Biochemist: An arginine sits among leucines and phenylalanines on the strands of our target, a DUF6314 family protein from Bacteroidota. What suits such a site?

The target sequence: MDKRARNIFENLKGDWTLNRIIKDLNLNEINTASGVASFSQSSLDEIDSLYYVENGKLLLKKINKLINFTREYIYKIVDNQIDIILNDGVTKGNLFQTLIFENNEHELKGSEHICKLDRHNGKYYFIDKFNFYIEYTVNGPKTNLLIRTNYSKINNACL

The starting minibinder, 64 residues long: MSLERKKEILYRTFAFPIPEAKDLKVTENDDGSVTIHFPNGQTVVLSKKEIDILVDEYEEYERR

Backbone model:
Amino acid sequence: MDKRARNIFENLKGDWTLNRIIKDLNLNEINTASGVASFSQSSLDEIDSLYYVENGKLLLKKINKLINFTREYIYKIVDNQIDIILNDGVTKGNLFQTLIFENNEHELKGSEHICKLDRHNGKYYFIDKFNFYIEYTVNGPKTNLLIRTNYSKINNACL
Amino acid sequence: MSLERKKEILYRTFAFPIPEAKDLKVTENDDGSVTIHFPNGQTVVLSKKEIDILVDEYEEYERR
Repeated sequence: MDKRARNIFENLKGDWTLNRIIKDLNLNEINTASGVASFSQSSLDEIDSLYYVENGKLLLKKINKLINFTREYIYKIVDNQIDIILNDGVTKGNLFQTLIFENNEHELKGSEHICKLDRHNGKYYFIDKFNFYIEYTVNGPKTNLLIRTNYSKINNACL
Repeated sequence: MSLERKKEILYRTFAFPIPEAKDLKVTENDDGSVTIHFPNGQTVVLSKKEIDILVDEYEEYERR
């Protein structure tokens, strides 16, 4: 039995800071975001799902505007893969991406998500128990974004 | 500038934070500001000045 997805889930549980850099290659602009995220298990018998909530602020530099944001996903183990399911708004319940291990047990590639003419691709890099990052791209006729989100574990309560 | 053109510009601006933002809804208010309704139920208001800056940037890029 492949335990890699389960190990990822156990490491994800808890609270994280996030810091995001959004580079628009068409406009040569950088926007940033910061906030907090949590992965939680809703009940003791629901071992295959983690509920993800993030809250933060996005800085749109061109207009010097801070925008509050929130997002919710459900991360679900299905066999040895991780499904990410949209969990807010009118698209709640739809599959967003499936993460598949690539190269080693610390790297997962997300399935391509198509939104209009834009192709969304992501890859997860798990550095250690307290740090992971996502490299995400959005490519389309009028869109060319590089996004990197760094997650750092907030709680070191394993003392 | 038409509301549909503003929707296109705003979709490109916010595509990243909400990957399913294909159905972004935008309301133009009487004072020239716009209200953006995200599929997750969140709303954001941009002043007339703010939206004009984003529109001018988009138009300059398209002229290149």

Structural biologist: The structures and effects on binding are all computed, with no experimental test. Each step edits the best design so far.

Biochemist: What does Ala15Val + Glu57Arg do to the binder?

Structural biologist: Ala15, in helix 1, grazes target His120. Glu57, in helix 2, lies against target Leu27 and Lys62, near the similarly charged Glu29. The pair is predicted to improve binding and is carried forward. Arg57 keeps those contacts and forms a salt bridge with Glu29, while Val15 makes only light contacts. Turning repulsion into attraction probably contributes, though neither edit is isolated.

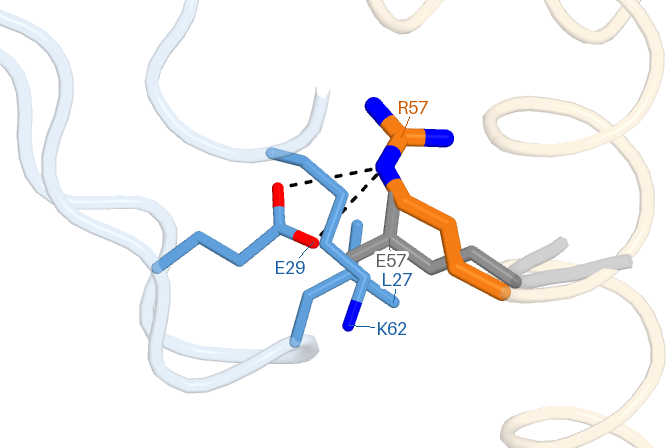
Glu57Arg beside target Leu27, Glu29 and Lys62, with the old side chain gray, the new one orange and target residues blue. Here and below, any dashes link polar atoms that lie close in one sampled model; some don't hold up in repeat predictions, and the text doesn't count them.

Biochemist: And Ile18Pro + Gln42Asp?

Structural biologist: Loop residue Ile18 rests on target Arg71. Gln42, in strand 3, hydrogen-bonds to the target backbone at Asn68 and Thr70. This step is expected to hurt. Pro18 meets target Tyr136 instead, and Asp42 only brushes Thr70, so either loss could matter.

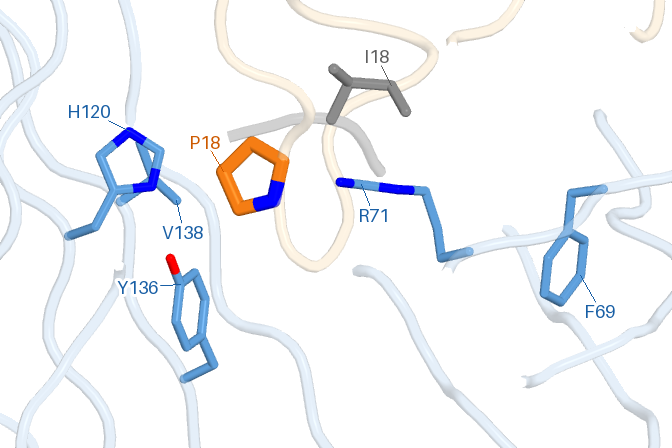
Ile18Pro with target Phe69, Arg71 and Tyr136.

Biochemist: What about Ile18Ser + Glu62Lys?

Structural biologist: Ile18 contacts target Arg71, and Glu62, in helix 2, pairs with target Lys142. Predicted binding is impaired. The small serine hardly reaches Arg71, and Lys62 finds no steady partner, plausibly because Lys142 repels it.

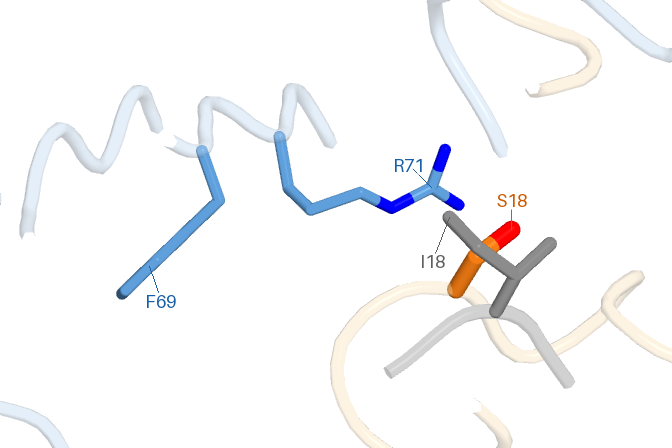
Ile18Ser with target Phe69 and Arg71.

Biochemist: How does Leu46Gly + Glu50His fare?

Structural biologist: Leu46, in strand 3, leans on target Lys65, which also forms a salt bridge with Glu50 of binder helix 2. The edits are expected to hurt greatly. The binder cannot be placed reliably, perhaps because it loses both packing and charge pairing around that lysine.

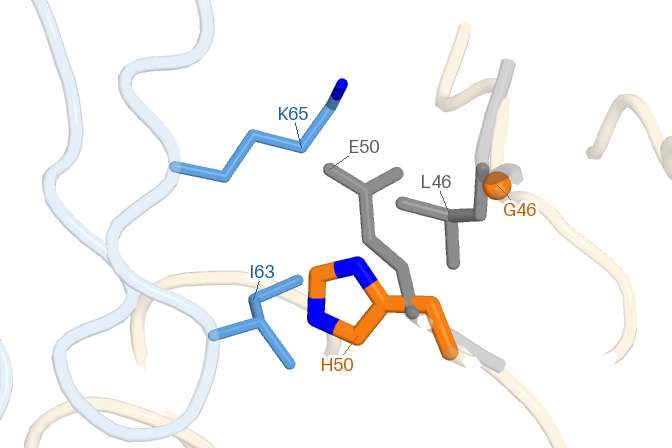
Leu46Gly + Glu50His laid onto the earlier pose, with target Ile63 and Lys65.

Biochemist: And Pro19Asp + Gln42Asp?

Structural biologist: Loop residue Pro19 touches target Phe96 and makes a backbone hydrogen bond to target His113, while Gln42 holds the target's strand. The step is predicted to impair binding. Asp19 gains a salt bridge to target Arg71, but both positions lose their hydrogen bonds, which may outweigh it.

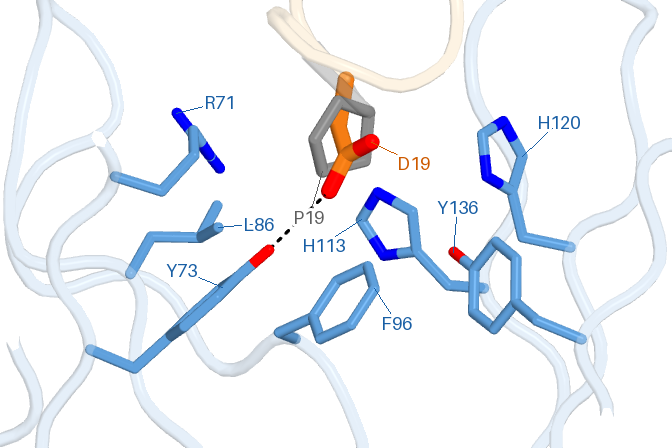
Pro19Asp with target Arg71, Phe96 and His113.

Biochemist: What happens with Arg12Phe + Leu46Glu?

Structural biologist: Arg12, in helix 1, lies against target Lys142 despite their like charges, and Leu46 against target Lys65. Binding is predicted to be severely impaired, with no dependable pose. Both steps replacing Leu46 end this way, suggesting that its hydrophobic bulk matters, although each includes another edit.

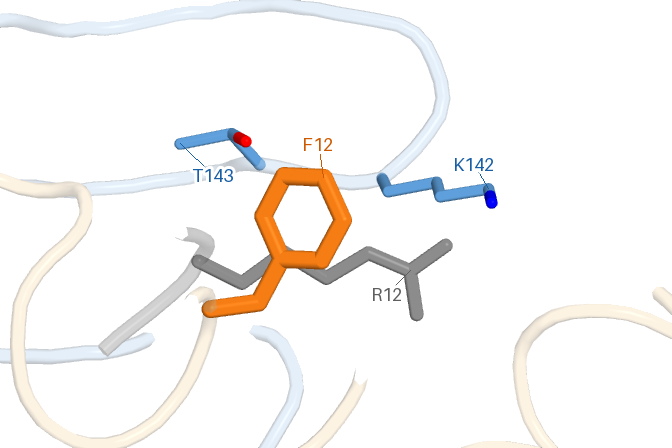
Arg12Phe with target Lys142 and Thr143.

Biochemist: And Glu8Asn + Tyr61Ala?

Structural biologist: Glu8, in helix 1, pairs with target Lys142. Tyr61, in helix 2, covers the target loop at Asn26 and Leu27. This is expected to hurt. Asn8 has no steady contact and Ala61 only grazes Leu27, so lost charge and lost surface may both count.

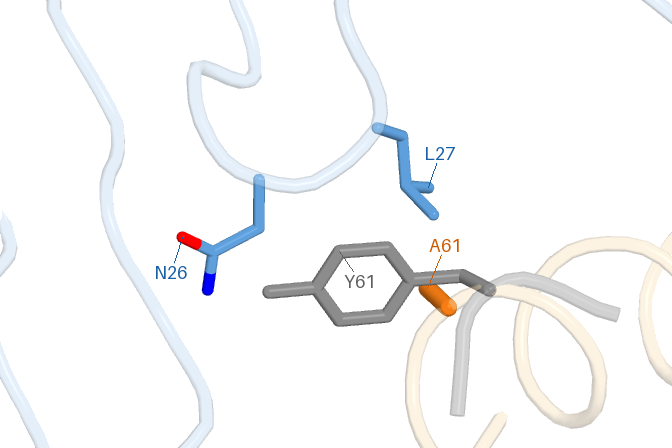
Tyr61Ala with target Asn26 and Leu27.

Biochemist: What about Glu20Asp + Leu54Asn?

Structural biologist: Loop residue Glu20 forms a salt bridge with target Arg71, touches target Leu86 and hydrogen-bonds to target Thr91. Leu54, in helix 2, meets target Ile63. The pair is expected to hurt badly. The shorter Asp20 keeps the polar links but loses Leu86 and sits near the target's negative Asp88, while Asn54 scarcely reaches Ile63. Poorer hydrophobic packing is a plausible cause.

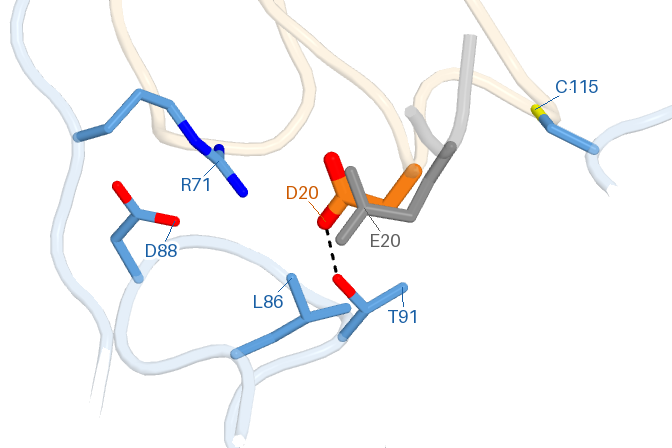
Glu20Asp with target Arg71, Leu86, Asp88 and Thr91.

Biochemist: And Glu20Pro + Glu62Tyr?

Structural biologist: These glutamates pair with target Arg71 and Lys142, respectively. Replacing them is predicted to impair binding. Pro20 only brushes Arg71. Tyr62 hydrogen-bonds to target Asn26 and the Lys142 backbone, apparently too little to repay the lost salt bridges.

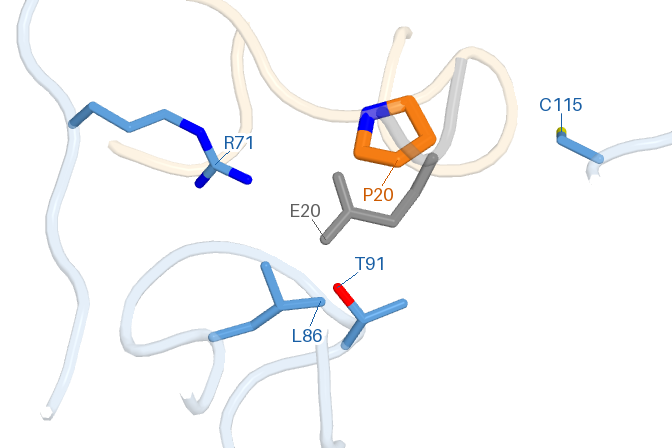
Glu20Pro with target Arg71, Leu86 and Thr91.

Biochemist: How about Pro17Leu + Tyr61Phe?

Structural biologist: Pro17, in helix 1, lightly touches target Leu58 and Arg71, and Tyr61 covers target Asn26 and Leu27. Predicted binding is about unchanged, so the edits are not kept. Leu17 reaches target Phe69. Phe61 preserves the loop contacts, suggesting that the ring matters more than the hydroxyl.

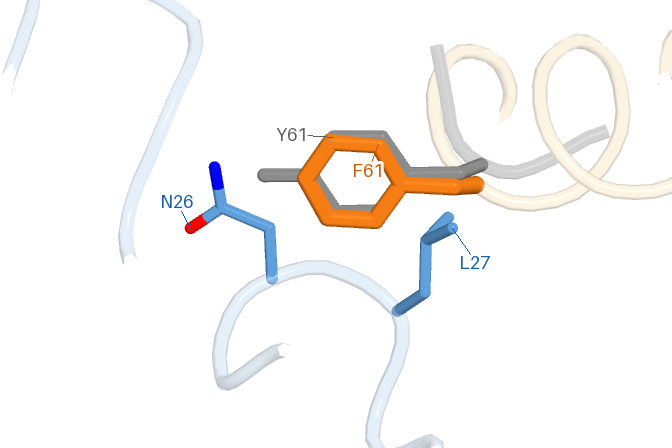
Tyr61Phe with target Asn26 and Leu27.

Biochemist: And Glu8Lys + Lys22Gly?

Structural biologist: Glu8 pairs with target Lys142, while loop residue Lys22 lies along target Cys115 and Lys116. This is predicted to impair binding sharply. No trustworthy pose emerges, so charge repulsion and a looser loop are only possible explanations.

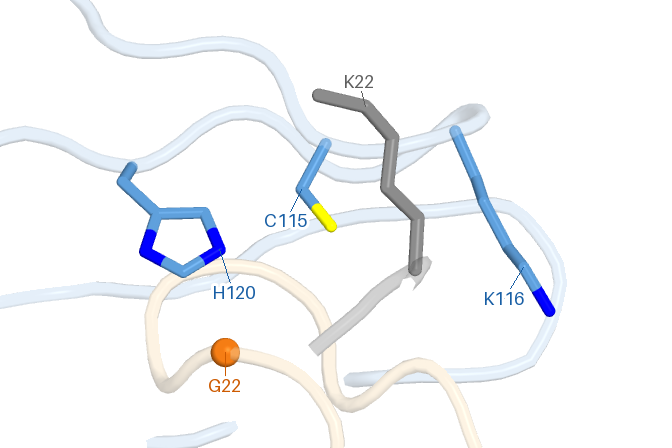
Lys22Gly laid onto the earlier pose, with target Cys115, Lys116 and His120.

Biochemist: What does Arg12Leu + Phe14Glu do?

Structural biologist: Arg12 touches target Lys142, and Phe14, also in helix 1, nestles against target Leu58, Leu60 and Ile67. Little change in binding is expected, and neither edit is kept. Leu12 still touches Lys142, while Glu14 shifts to target Asp24 and Leu145, near like charges. Relief of repulsion at position 12 might offset that, but the contacts do not clearly explain the tolerance.

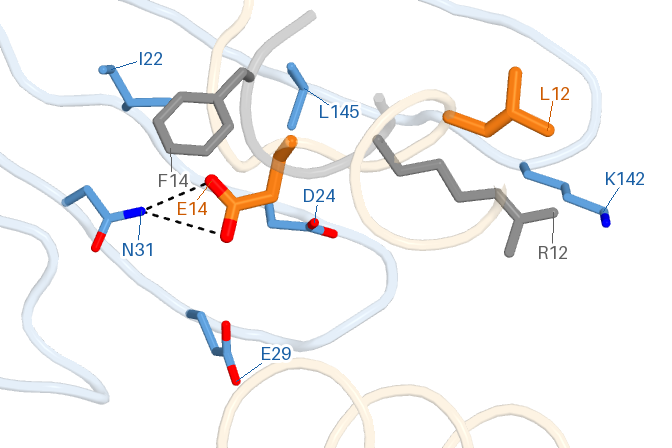
Arg12Leu + Phe14Glu, the old binder laid onto the new pose, with target Asp24, Glu29, Lys142 and Leu145.

Biochemist: And Ile53Gly + Tyr61Leu?

Structural biologist: Ile53, in helix 2, rests on target Lys62 and Ile63, and Tyr61 on target Asn26 and Leu27. The step is expected to hurt. Gly53 hardly meets its partners, and Leu61 keeps only Leu27. Reduced packing is the likely cost, and glycine may also weaken the helix.

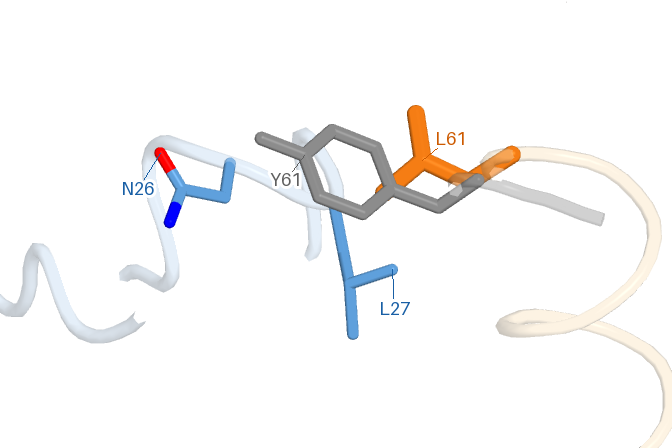
Tyr61Leu with target Asn26 and Leu27.

Biochemist: What about Phe16Glu + Glu20Lys?

Structural biologist: Phe16, in helix 1, sits among target Arg20, Ile22, Tyr136 and Ile147, while binder Glu20 pairs with target Arg71. Impaired binding is predicted. Glu16 takes over the salt bridge and Lys20 has no steady partner. Moving the bridge seemingly cannot make up for the vacated hydrophobic patch.

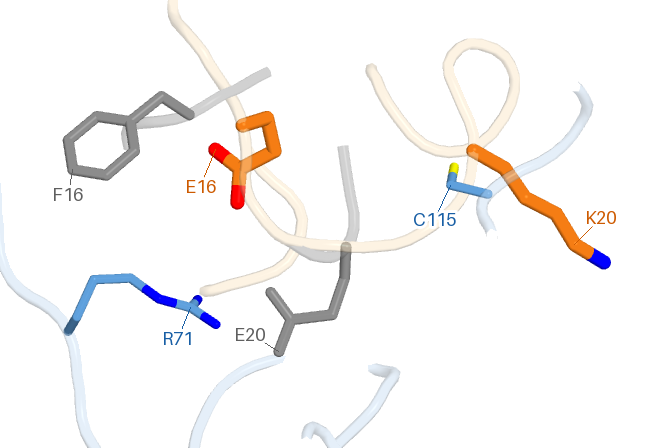
Phe16Glu + Glu20Lys, the old binder laid onto the new pose, with target Arg71 and Cys115.

Biochemist: And Pro17Gln + Gln42Asp?

Structural biologist: Pro17 grazes target Leu58 and Arg71, and Gln42 bonds to the target backbone at Asn68 and Thr70. Together the edits are expected to help, and both are carried forward. Gln17 lies against target Phe69, Asp42 hydrogen-bonds to the backbone and side chain of Thr70, and binder Arg12 gains a salt bridge to target Asp118. Asp42 also appears in unfavorable pairs, and Leu17 reaches Phe69 in a neutral one, so the benefit may depend on the combination.

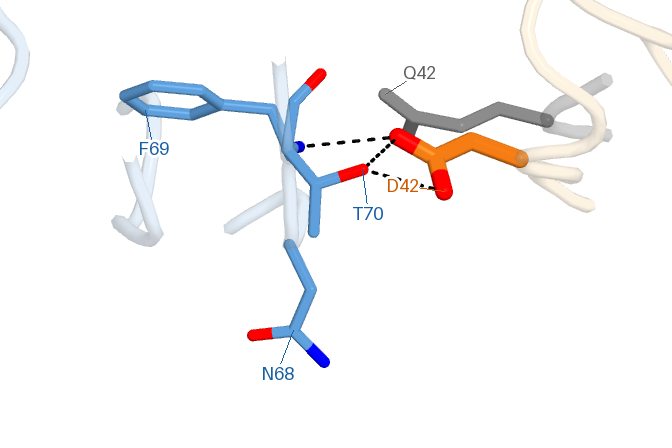
Gln42Asp with target Asn68, Phe69 and Thr70.

Biochemist: How does Leu24Ala + Tyr61Ala fare?

Structural biologist: Loop residue Leu24 has no steady target contact. Tyr61 covers target Asn26 and Leu27, now with a hydrogen bond to Asn26. The pair is predicted to impair binding. Ala24 also lacks a partner, Ala61 only skims the loop, and binder Arg12 loses its new bridge. Losing the ring probably matters, though Leu24 could support the binder's fold.

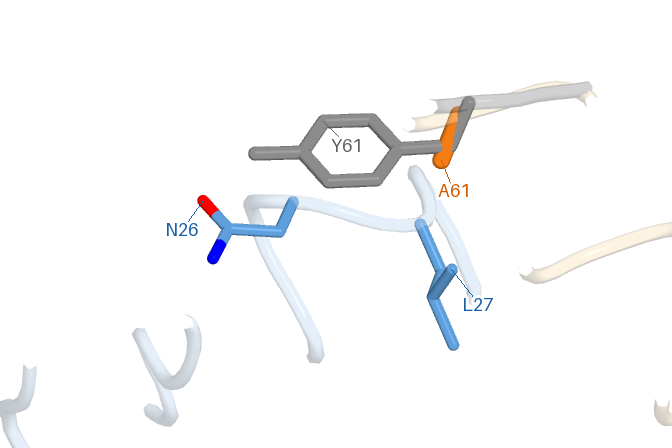
Tyr61Ala with target Asn26 and Leu27.

Biochemist: And Glu20Arg + Tyr61Asn?

Structural biologist: Glu20 pairs with target Arg71, and Tyr61 holds the same target loop. This is expected to hurt a great deal. Arg20 touches target Leu86, Thr91 and His113 but forms no salt bridge, and Asn61 retains only target Leu27. Charge reversal and ring loss may both contribute.

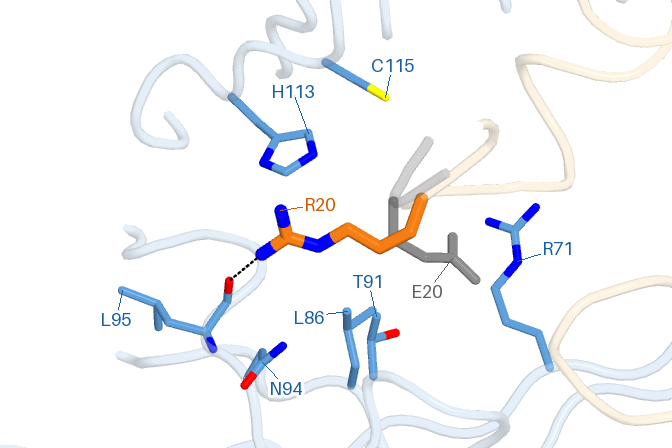
Glu20Arg with target Arg71, Leu86, Thr91 and His113.

Biochemist: Which design comes out best overall?

Structural biologist: The one carrying Ala15Val + Pro17Gln + Gln42Asp + Glu57Arg. It is predicted to bind far better than the start, with a confidently modeled interface.

Its sequence: MSLERKKEILYRTFVFQIPEAKDLKVTENDDGSVTIHFPNGDTVVLSKKEIDILVDRYEEYERR

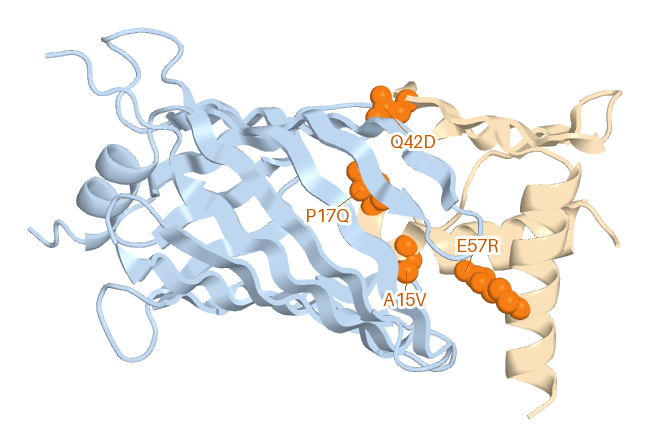
The whole final complex, target pale blue and binder pale orange, with side chains that differ from the start as orange spheres.

Biochemist: So what does this target want from a binder?

Structural biologist: The predictions favor matched charges around hydrophobic packing, though paired edits leave individual contributions uncertain. Binder glutamates at 8, 20 and 50 suit target Lys142, Arg71 and Lys65, respectively, and arginine at 57 suits target Glu29. Binder Phe16 covers target Ile22 and Ile147, while binder Leu46, Ile53 and Leu54 pack along the target from Lys62 to Lys65. An aromatic ring at binder position 61 fits target Asn26 and Leu27, and binder Gln17 with Asp42 fits target Phe69 and Thr70.

On the binder, the predictions argue against shortening Glu20 or reversing its charge, removing the ring at 61, and trading the bulky hydrophobic side chains at 16, 18, 46, 53 and 54 for small or polar ones.